Mutations in a nanobody designed against the bacterial UPF0251 protein Ana3638_07115

Target sequence: MPRSAKCRKVCAEFDHKVFTPEDNRLGYIVLSVDELEALRLCDLEDLEQEDAAKKMGISRGTFQRILYSGRHKTVEALCDGKGILVQGGNYEITERDCHCDFGCKRCKKQP

Starting nanobody sequence: QVQLQESGGGLEQAGDSLRLSCAASGLTVPVLAAGWFRQAPGKEREFVAYIIPSVGIPYYTNSVKGRFTISRDNAKNTVYLQMNSLKPEDTAVYYCARAVGDTIGDSESLFDYWGQGTQVTVSS

The two are predicted to dock like this:
Amino acid sequence: MPRSAKCRKVCAEFDHKVFTPEDNRLGYIVLSVDELEALRLCDLEDLEQEDAAKKMGISRGTFQRILYSGRHKTVEALCDGKGILVQGGNYEITERDCHCDFGCKRCKKQP
Amino acid sequence: QVQLQESGGGLEQAGDSLRLSCAASGLTVPVLAAGWFRQAPGKEREFVAYIIPSVGIPYYTNSVKGRFTISRDNAKNTVYLQMNSLKPEDTAVYYCARAVGDTIGDSESLFDYWGQGTQVTVSS
């Protein structure tokens, strides 16, 4: 069954967050929710890719693809002076993973 | 197949108002931006406005700020352009467009689907 390729576990509610530069004439890059979660786990919480992939319920290969796409989009927006709109992606919110077993520093509070 | 249908164009006097509509059908992916462009006689097509349907954030070219309002009805896959305080320089063919990529901005190249256009004429 196609469990890992189409739905990623995400432990924070990122959908519809908007980051707008002071001058927003240059438009927006769309960063998906699963891309932002990969960035959070690896680049903010400093998890190894294998461990972050487990938290998202996907293979390490799939995680790396999502991570690299998210990194590229984020740097493009910053370098080009574009905004970032967080929306979309193939994910489900999971409350269990929001209490990270790896000591995540920025997990959102429990509901 | 994707089809965009503009309506609402016509002849108006300077200072009057006009509302354009653009309904979309056949879209199989979410729309990231819906926009309006216009082309005056003898000129290149230029950006007028876009809206991000998911969050309702609009963006306007400077010459229409405060006079034009873009809005959407997501249930009908329809985008509107309310054009107030019309000026003769607003005379153009108005085209609606949809972007479905991962970049939102005011460049024609970012928009993937286009309507056939509707004429707006503003006399002095």
């Amino acid at each position: 069954m196609p469990r890992s390729a189409k739905c990623r576990k995400v432990c924070a509610e990122f959908d519809h967050k908007v980051f707008t530069p002071e001058d927003n004439r240059l438009g927006y890059i769309v960063l998906s929710v699963d891309e932002l979660e990969a960035l959070r786990l690896c680049d903010l919480e400093d998890l190894e890719q294998e461990d972050a992939a487990k938290k998202m319920g996907i293979s390490r290969g799939t995680f790396q693809r999502i991570l690299y796409s998210g990194r590229h989009k984020t740097v493009e927006a910053l370098c080009d002076g574009k905004g970032i709109l967080v929306q979309g992606g193939n994910y489900e919110i999971t409350e269990r993973d929001c209490h990270c077993d790896f000591g995540c520093k920025r997990c959102k509070k429990q509901p | 197949q994707v089809q965009l249908q503009e309506s609402g164009g016509g002849l108006e006097q300077a200072g009057d108002s006009l509302r354009l509509s653009c309904a979309a059908s056949g879209l199989t992916v979410p729309v990231l931006a819906a926009g309006w462009f216009r082309q005056a006689p003898g000129k290149e097509r230029e950006f007028v406005a876009y809206i991000i349907p998911s969050v309702g954030i609009p963006y306007y070219t400077n010459s229409v700020k405060g006079r034009f309002t873009i809005s959407r009805d997501n249930a009908k896959n329809t985008v509107y352009l309310q054009m107030n305080s019309l000026k003769p320089e607003d005379t153009a063919v108005y085209y609606c467009a949809r972007a479905v990529g991962d970049t939102i901005g005011d460049s024609e190249s970012l928009f993937d689907y286009w309507g056939q256009g509707t004429q707006v004429t503003v006399s002095s």

The site on Ana3638_07115 comprised strand residues H16, V18, Y28, I29, V30, L85 and Q87, loop residues N24 to G27, K82 and G88, and helical residues K73 and E76. All mutations were made in the nanobody, whose numbering is sequential and follows no antibody scheme. Structures and outcomes alike were computed, not measured, and real binding may differ.

Round 1 tested T103→F in CDR3. The starting design, which served as the running best, could not be placed reliably on the target, so T103 had no assignable contacts. Predicted affinity was about the same, and the mutation was not kept. Exchanging a small polar side chain for an aromatic ring left the placement uncertain.

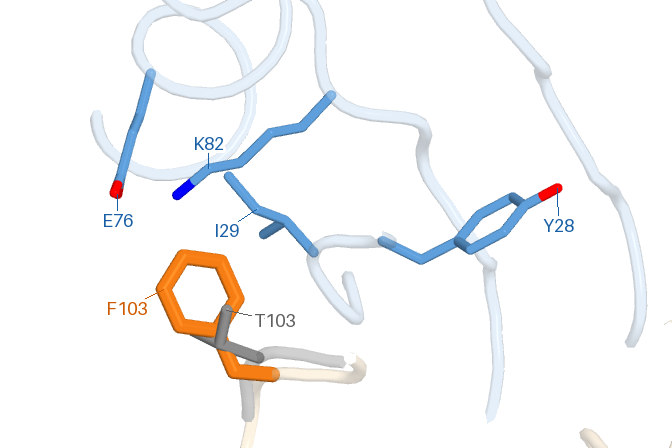
T103→F near target Y28, I29, E76 and K82, with the old side chain in gray, the new one in orange and target residues in blue. Each close-up shows one of several predicted models, with close polar atoms joined by dashes; a bond that most other predictions lack is treated as absent in the text.

In round 2, I52→Q replaced a CDR2 residue whose partners were likewise undefined. The variant was predicted to bind more weakly. It had no reliable pose either, although the loss may reflect a preference for a nonpolar side chain over an amide.

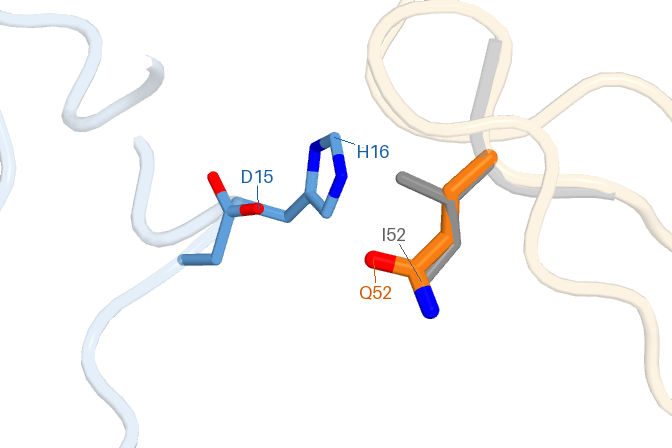
I52→Q near target D15 and H16, with the old binder superimposed on the new pose.

Round 3 introduced S54→I, also in CDR2 and without known contacts. Predicted affinity fell, and the pose remained unresolved. Isoleucine adds bulk and removes a hydroxyl, either of which could have mattered.

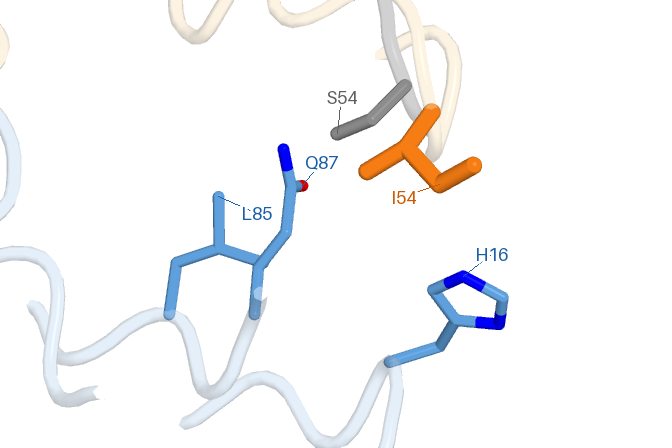
S54→I beside target H16, L85 and Q87.

Round 4 combined S54→N with I104→M in CDR3, neither original residue having an established partner. The pair was predicted to bind more weakly. With two changes and no dependable pose, the loss could not be assigned to either the larger polar residue or the more flexible nonpolar one.

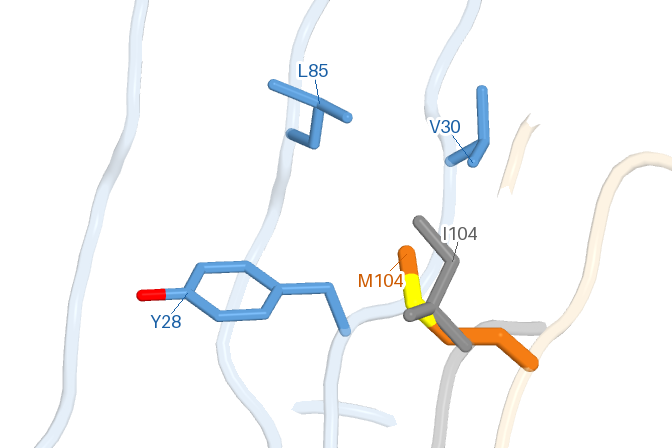
I104→M beside target Y28, V30 and L85.

V55→H, in round 5, altered another CDR2 residue with undetermined contacts. Predicted affinity was lower. No clear binding mode emerged to explain this, though histidine is both larger and more polar than valine.

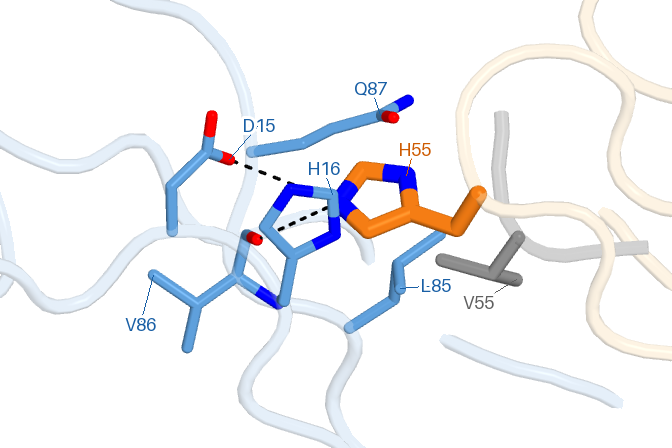
V55→H near target D15, H16, L85, V86 and Q87.

Round 6 paired I57→V in CDR2 with T103→S, again with no contacts to go on. Predicted binding was essentially unchanged. Each mutation removed one methyl group, and the nanobody's position stayed ambiguous.

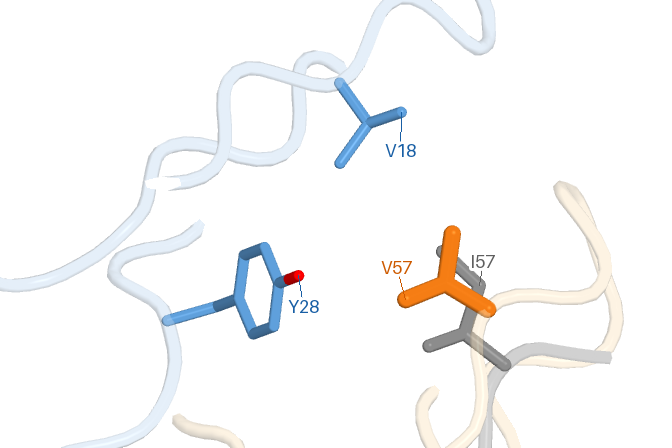
I57→V beside target V18 and Y28.

Round 7 made I57→Q and Y59→F at two CDR2 positions with unknown partners. This design was predicted to bind more weakly. One mutation added polarity and the other removed a hydroxyl, but their effects could not be separated, and the pose was still uncertain.

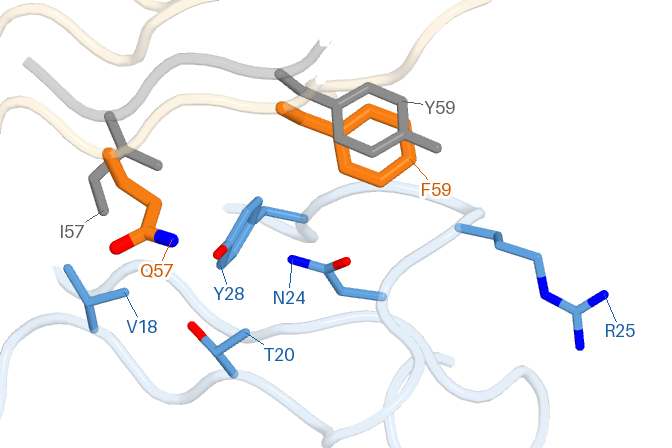
I57→Q and Y59→F near target V18, T20, N24, R25 and Y28.

In round 8, I104→F was tested alone, the contacts of I104 still being undefined. The result was lower predicted affinity. A flat ring may have fitted less well than the branched isoleucine, but no reliable pose was available to confirm that.

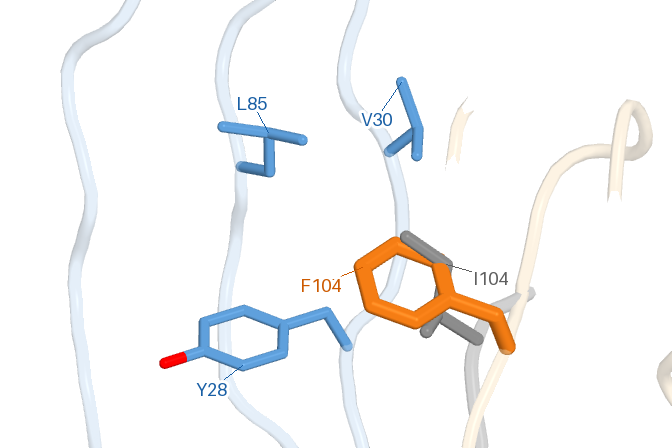
I104→F beside target Y28, V30 and L85.

Round 9 removed a negative charge from CDR3 with D102→S, at a position without assigned contacts. Predicted affinity hardly moved. Because the placement remained doubtful, this said little about the value of the charge in a well-seated nanobody. The starting design was still the running best.

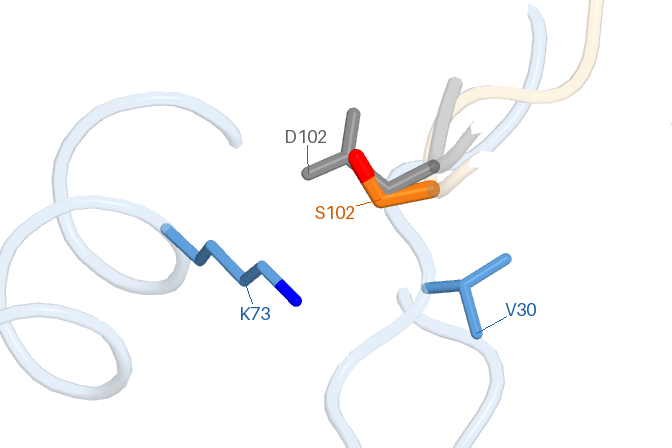
D102→S near target V30 and K73.

Round 10 applied L32→I in CDR1, where the leucine had no defined partner. The variant was predicted to bind much more tightly and became the running best. It adopted a well-defined pose, with I32 resting against target V30. Leucine and isoleucine are equal in size, but isoleucine branches closer to the backbone. That shape may have suited the target's valine better or steadied the loop, helping the rest of the interface to settle.

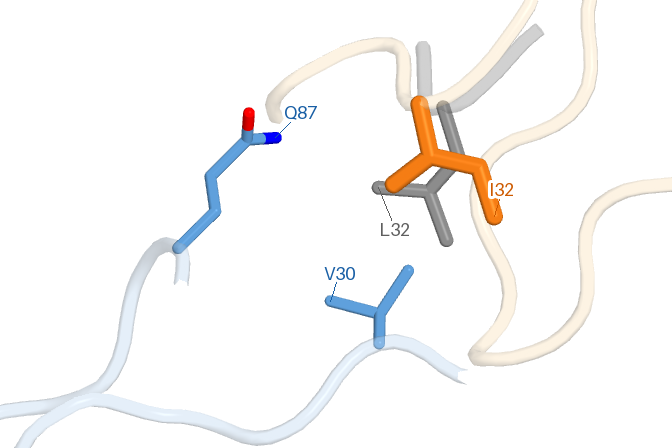
L32→I beside target V30 and Q87.

Round 11 combined I32→Y and I104→Y. Both isoleucines had packed against target V30, and I104 had also packed against target Y28 and formed a hydrogen bond with it, backbone to backbone. Predicted affinity was far lower, and the pair was discarded. The defined pose was lost. Two large rings probably could not be accommodated around the same valine, although the share of each was unknown.

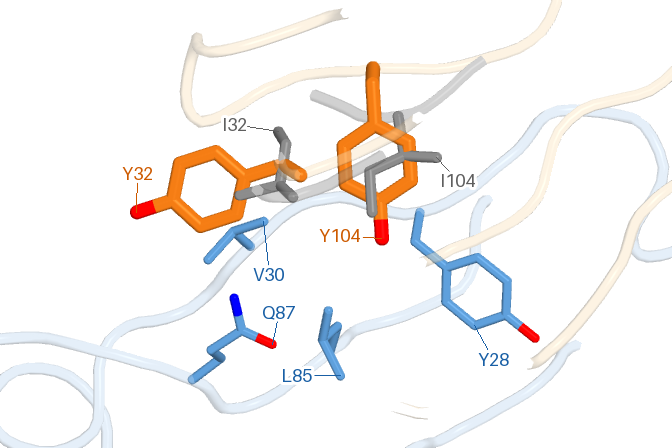
I32→Y and I104→Y near target Y28, V30, L85 and Q87.

Round 12 tested T103→I. The threonine had only grazed target Y28, I29 and K82. Predicted binding stayed about level, and the running best was unchanged. Isoleucine made the same marginal contacts, suggesting that greater hydrophobicity in a short, branched side chain offered little here.

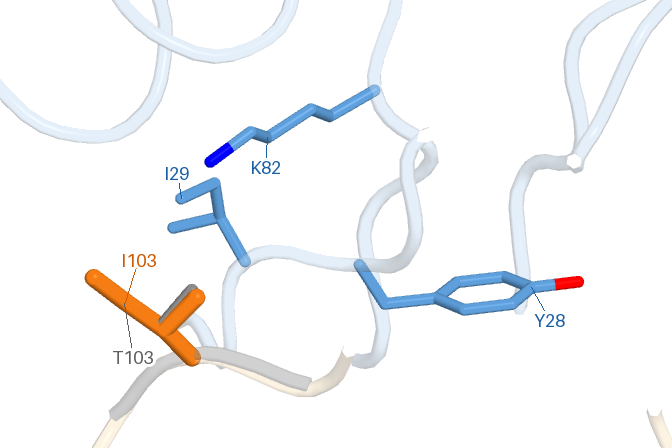
T103→I near target Y28, I29 and K82.

In round 13, T103→Y replaced the same loosely engaged threonine. The design was predicted to bind more tightly, and Y103 was carried forward with I32. The tyrosine lay against target I29 and E76 and formed a hydrogen bond to E76. Its length probably let it span the gap from the target strand to the helix, offering a ring for packing and a hydroxyl for the glutamate. Phenylalanine had been neutral in round 1, but in a design without a settled pose, so that comparison did not isolate the hydroxyl.

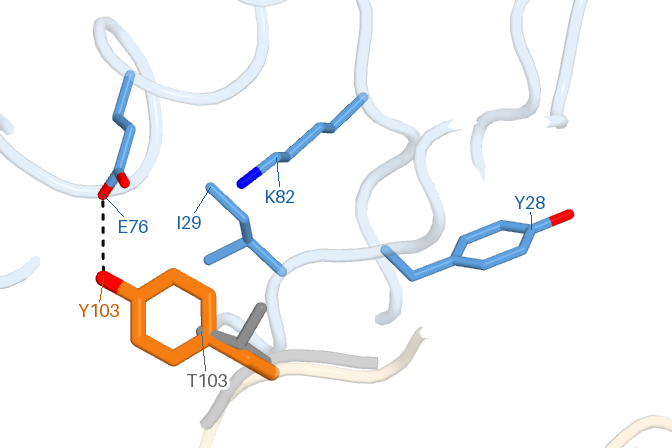
T103→Y near target Y28, I29, E76 and K82.

Round 14 tested I57→V on its own, shortening a side chain that had packed against target V18. There was no appreciable change in predicted affinity, and I57 was retained. V57 merely brushed target Y28, while nanobody V55 picked up the contact with target V18 and nanobody I52 gained one with target L85. These neighbors appeared to compensate for the smaller residue.

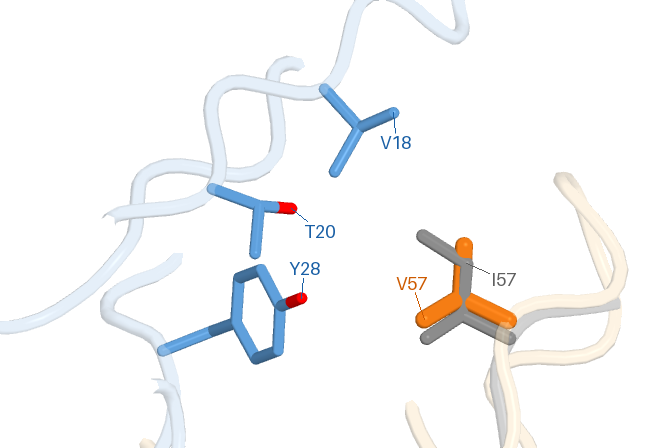
I57→V near target V18, T20 and Y28.

Round 15 introduced I104→M alone. The isoleucine had contacted both target Y28 and V30, alongside its backbone hydrogen bond to Y28. The variant was predicted to bind much more weakly. Methionine preserved the bond and the packing with Y28 but lost V30, and a new contact between nanobody V55 and target V18 did not make up for it. Together with the phenylalanine and tyrosine variants, this suggested that position 104 needed a compact, branched shape to meet both target residues, and that hydrophobicity alone was insufficient.

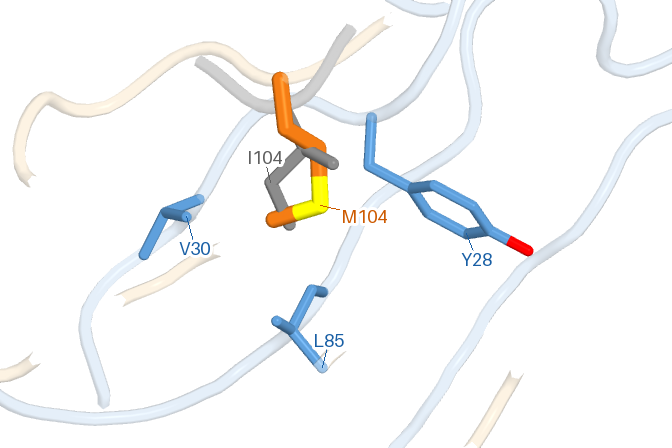
I104→M beside target Y28, V30 and L85.

Round 16 made I57→P at the residue contacting target V18. Predicted affinity dropped sharply. Proline had no persistent contact with the target. Nanobody V55 again reached target V18, but nanobody I32 lost target V30 and nanobody Y59 lost target N24. Since valine had been tolerated, the likely cause was proline's constrained backbone, which may have reshaped CDR2 and shifted the wider interface.

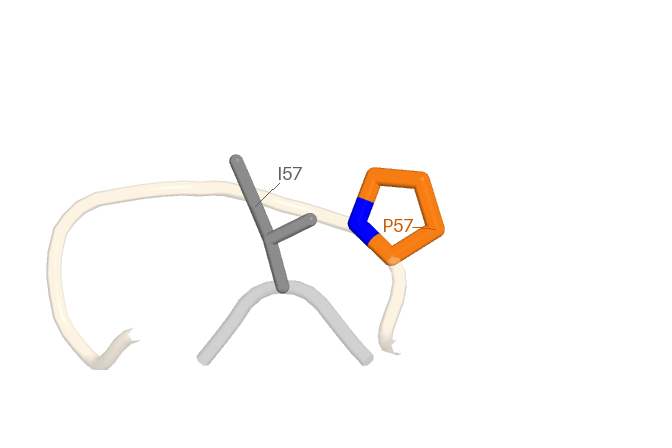
I57→P, with the old binder superimposed on the new pose and no target residue close enough to be drawn.

Round 17 combined P30→D in CDR1 with I52→M in CDR2. P30 had made no lasting contact, whereas I52 had packed against target Y28. Predicted affinity was higher, and both mutations entered the running best. D30 lightly touched target Q87 and G88, and M52 kept Y28 while extending to target L85. A long, nonpolar side chain plausibly suited this patch, consistent with the earlier loss on introducing the polar glutamine. Replacing proline could also have relaxed CDR1, however, and neither mutation was tested alone.

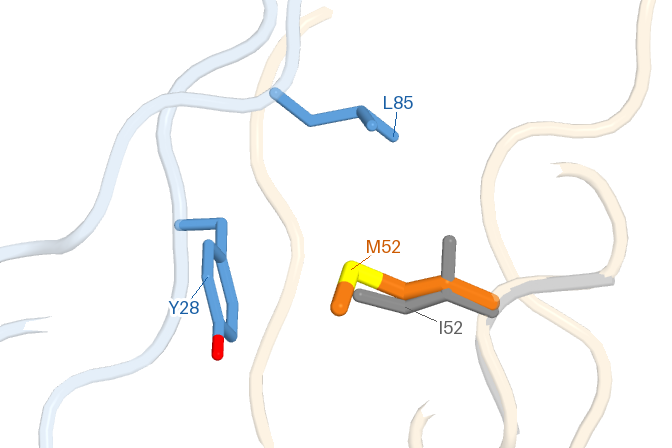
I52→M beside target Y28 and L85.

Round 18 tested Y103→V, removing the tyrosine that had packed against target I29 and E76 and hydrogen-bonded to the latter. The design was predicted to bind more weakly, so Y103 stayed. Valine made only glancing contact with target Y28, I29 and K82, as threonine and isoleucine had. All three were apparently too short to engage the helix.

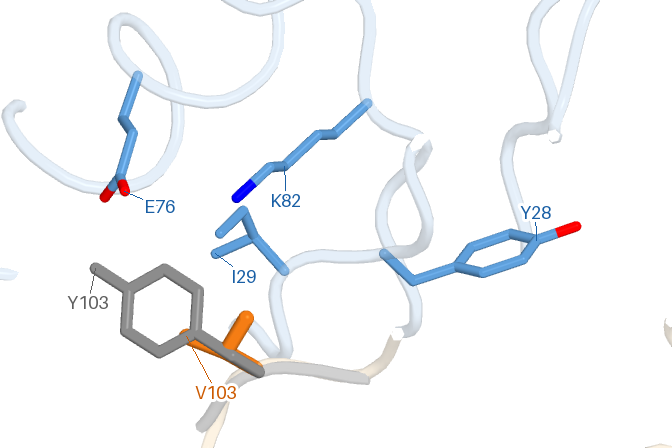
Y103→V near target Y28, I29, E76 and K82.

In round 19, V31→S changed a CDR1 residue whose backbone had formed a hydrogen bond to target Q87. Predicted affinity was lower, and the mutation was not kept. S31 retained only a faint contact with Q87, without the bond. Because serine has the same backbone groups, the effect was probably indirect, with valine helping to hold the loop in position.

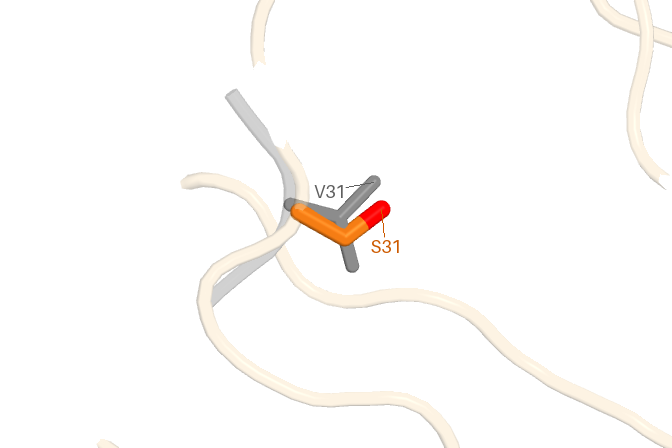
V31→S, with no target residue close enough to be drawn.

The best design overall was that of round 17, carrying P30→D, L32→I, I52→M and T103→Y. It had a well-defined modelled interface and was predicted to bind much more tightly than the starting nanobody.

Final nanobody sequence: QVQLQESGGGLEQAGDSLRLSCAASGLTVDVIAAGWFRQAPGKEREFVAYIMPSVGIPYYTNSVKGRFTISRDNAKNTVYLQMNSLKPEDTAVYYCARAVGDYIGDSESLFDYWGQGTQVTVSS

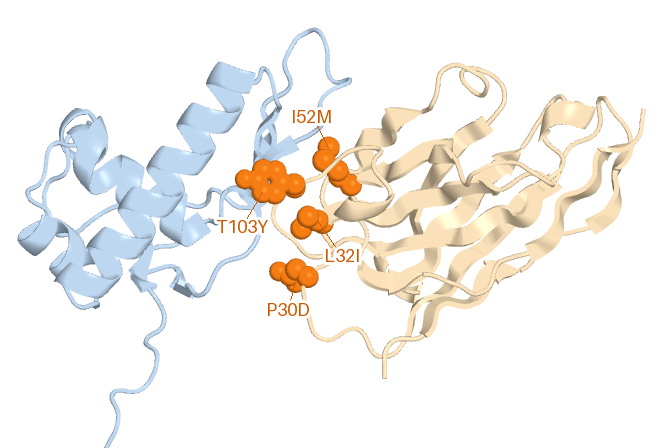
The final complex, with the target in pale blue, the nanobody in pale orange and side chains that differ from the start as orange spheres.

The predictions favored a binder that paired with the target strand from Y28 to V30 and covered its side chains with closely fitting nonpolar residues. Nanobody D102 and I104 made backbone hydrogen bonds to target V30 and Y28, respectively, and isoleucines at positions 32 and 104 both packed against target V30. Toward the helix, a long aromatic side chain able to donate a hydrogen bond was preferred at position 103, where tyrosine reached target E76. Nanobody D102 also formed a salt bridge with target K73, although its contribution was not tested in the settled pose.

In CDR2, the favored design placed nonpolar M52, V55 and I57 over the patch formed by target H16, V18, Y28 and L85, with valine also tolerated at position 57. Nanobody Y59 rested on target N24 and R25. The small, polar S54 of the nanobody contacted target H16 and hydrogen-bonded to target Q87, which also engaged the backbone of nanobody V31. The predictions disfavored leucine at nanobody position 32, methionine or aromatic rings at 104, short side chains in place of Y103, and proline at 57. They also argued against polar replacements at 31, 52 and 55 and a larger hydrophobic residue at 54, although the evidence at 52, 54 and 55 came from designs with uncertain poses.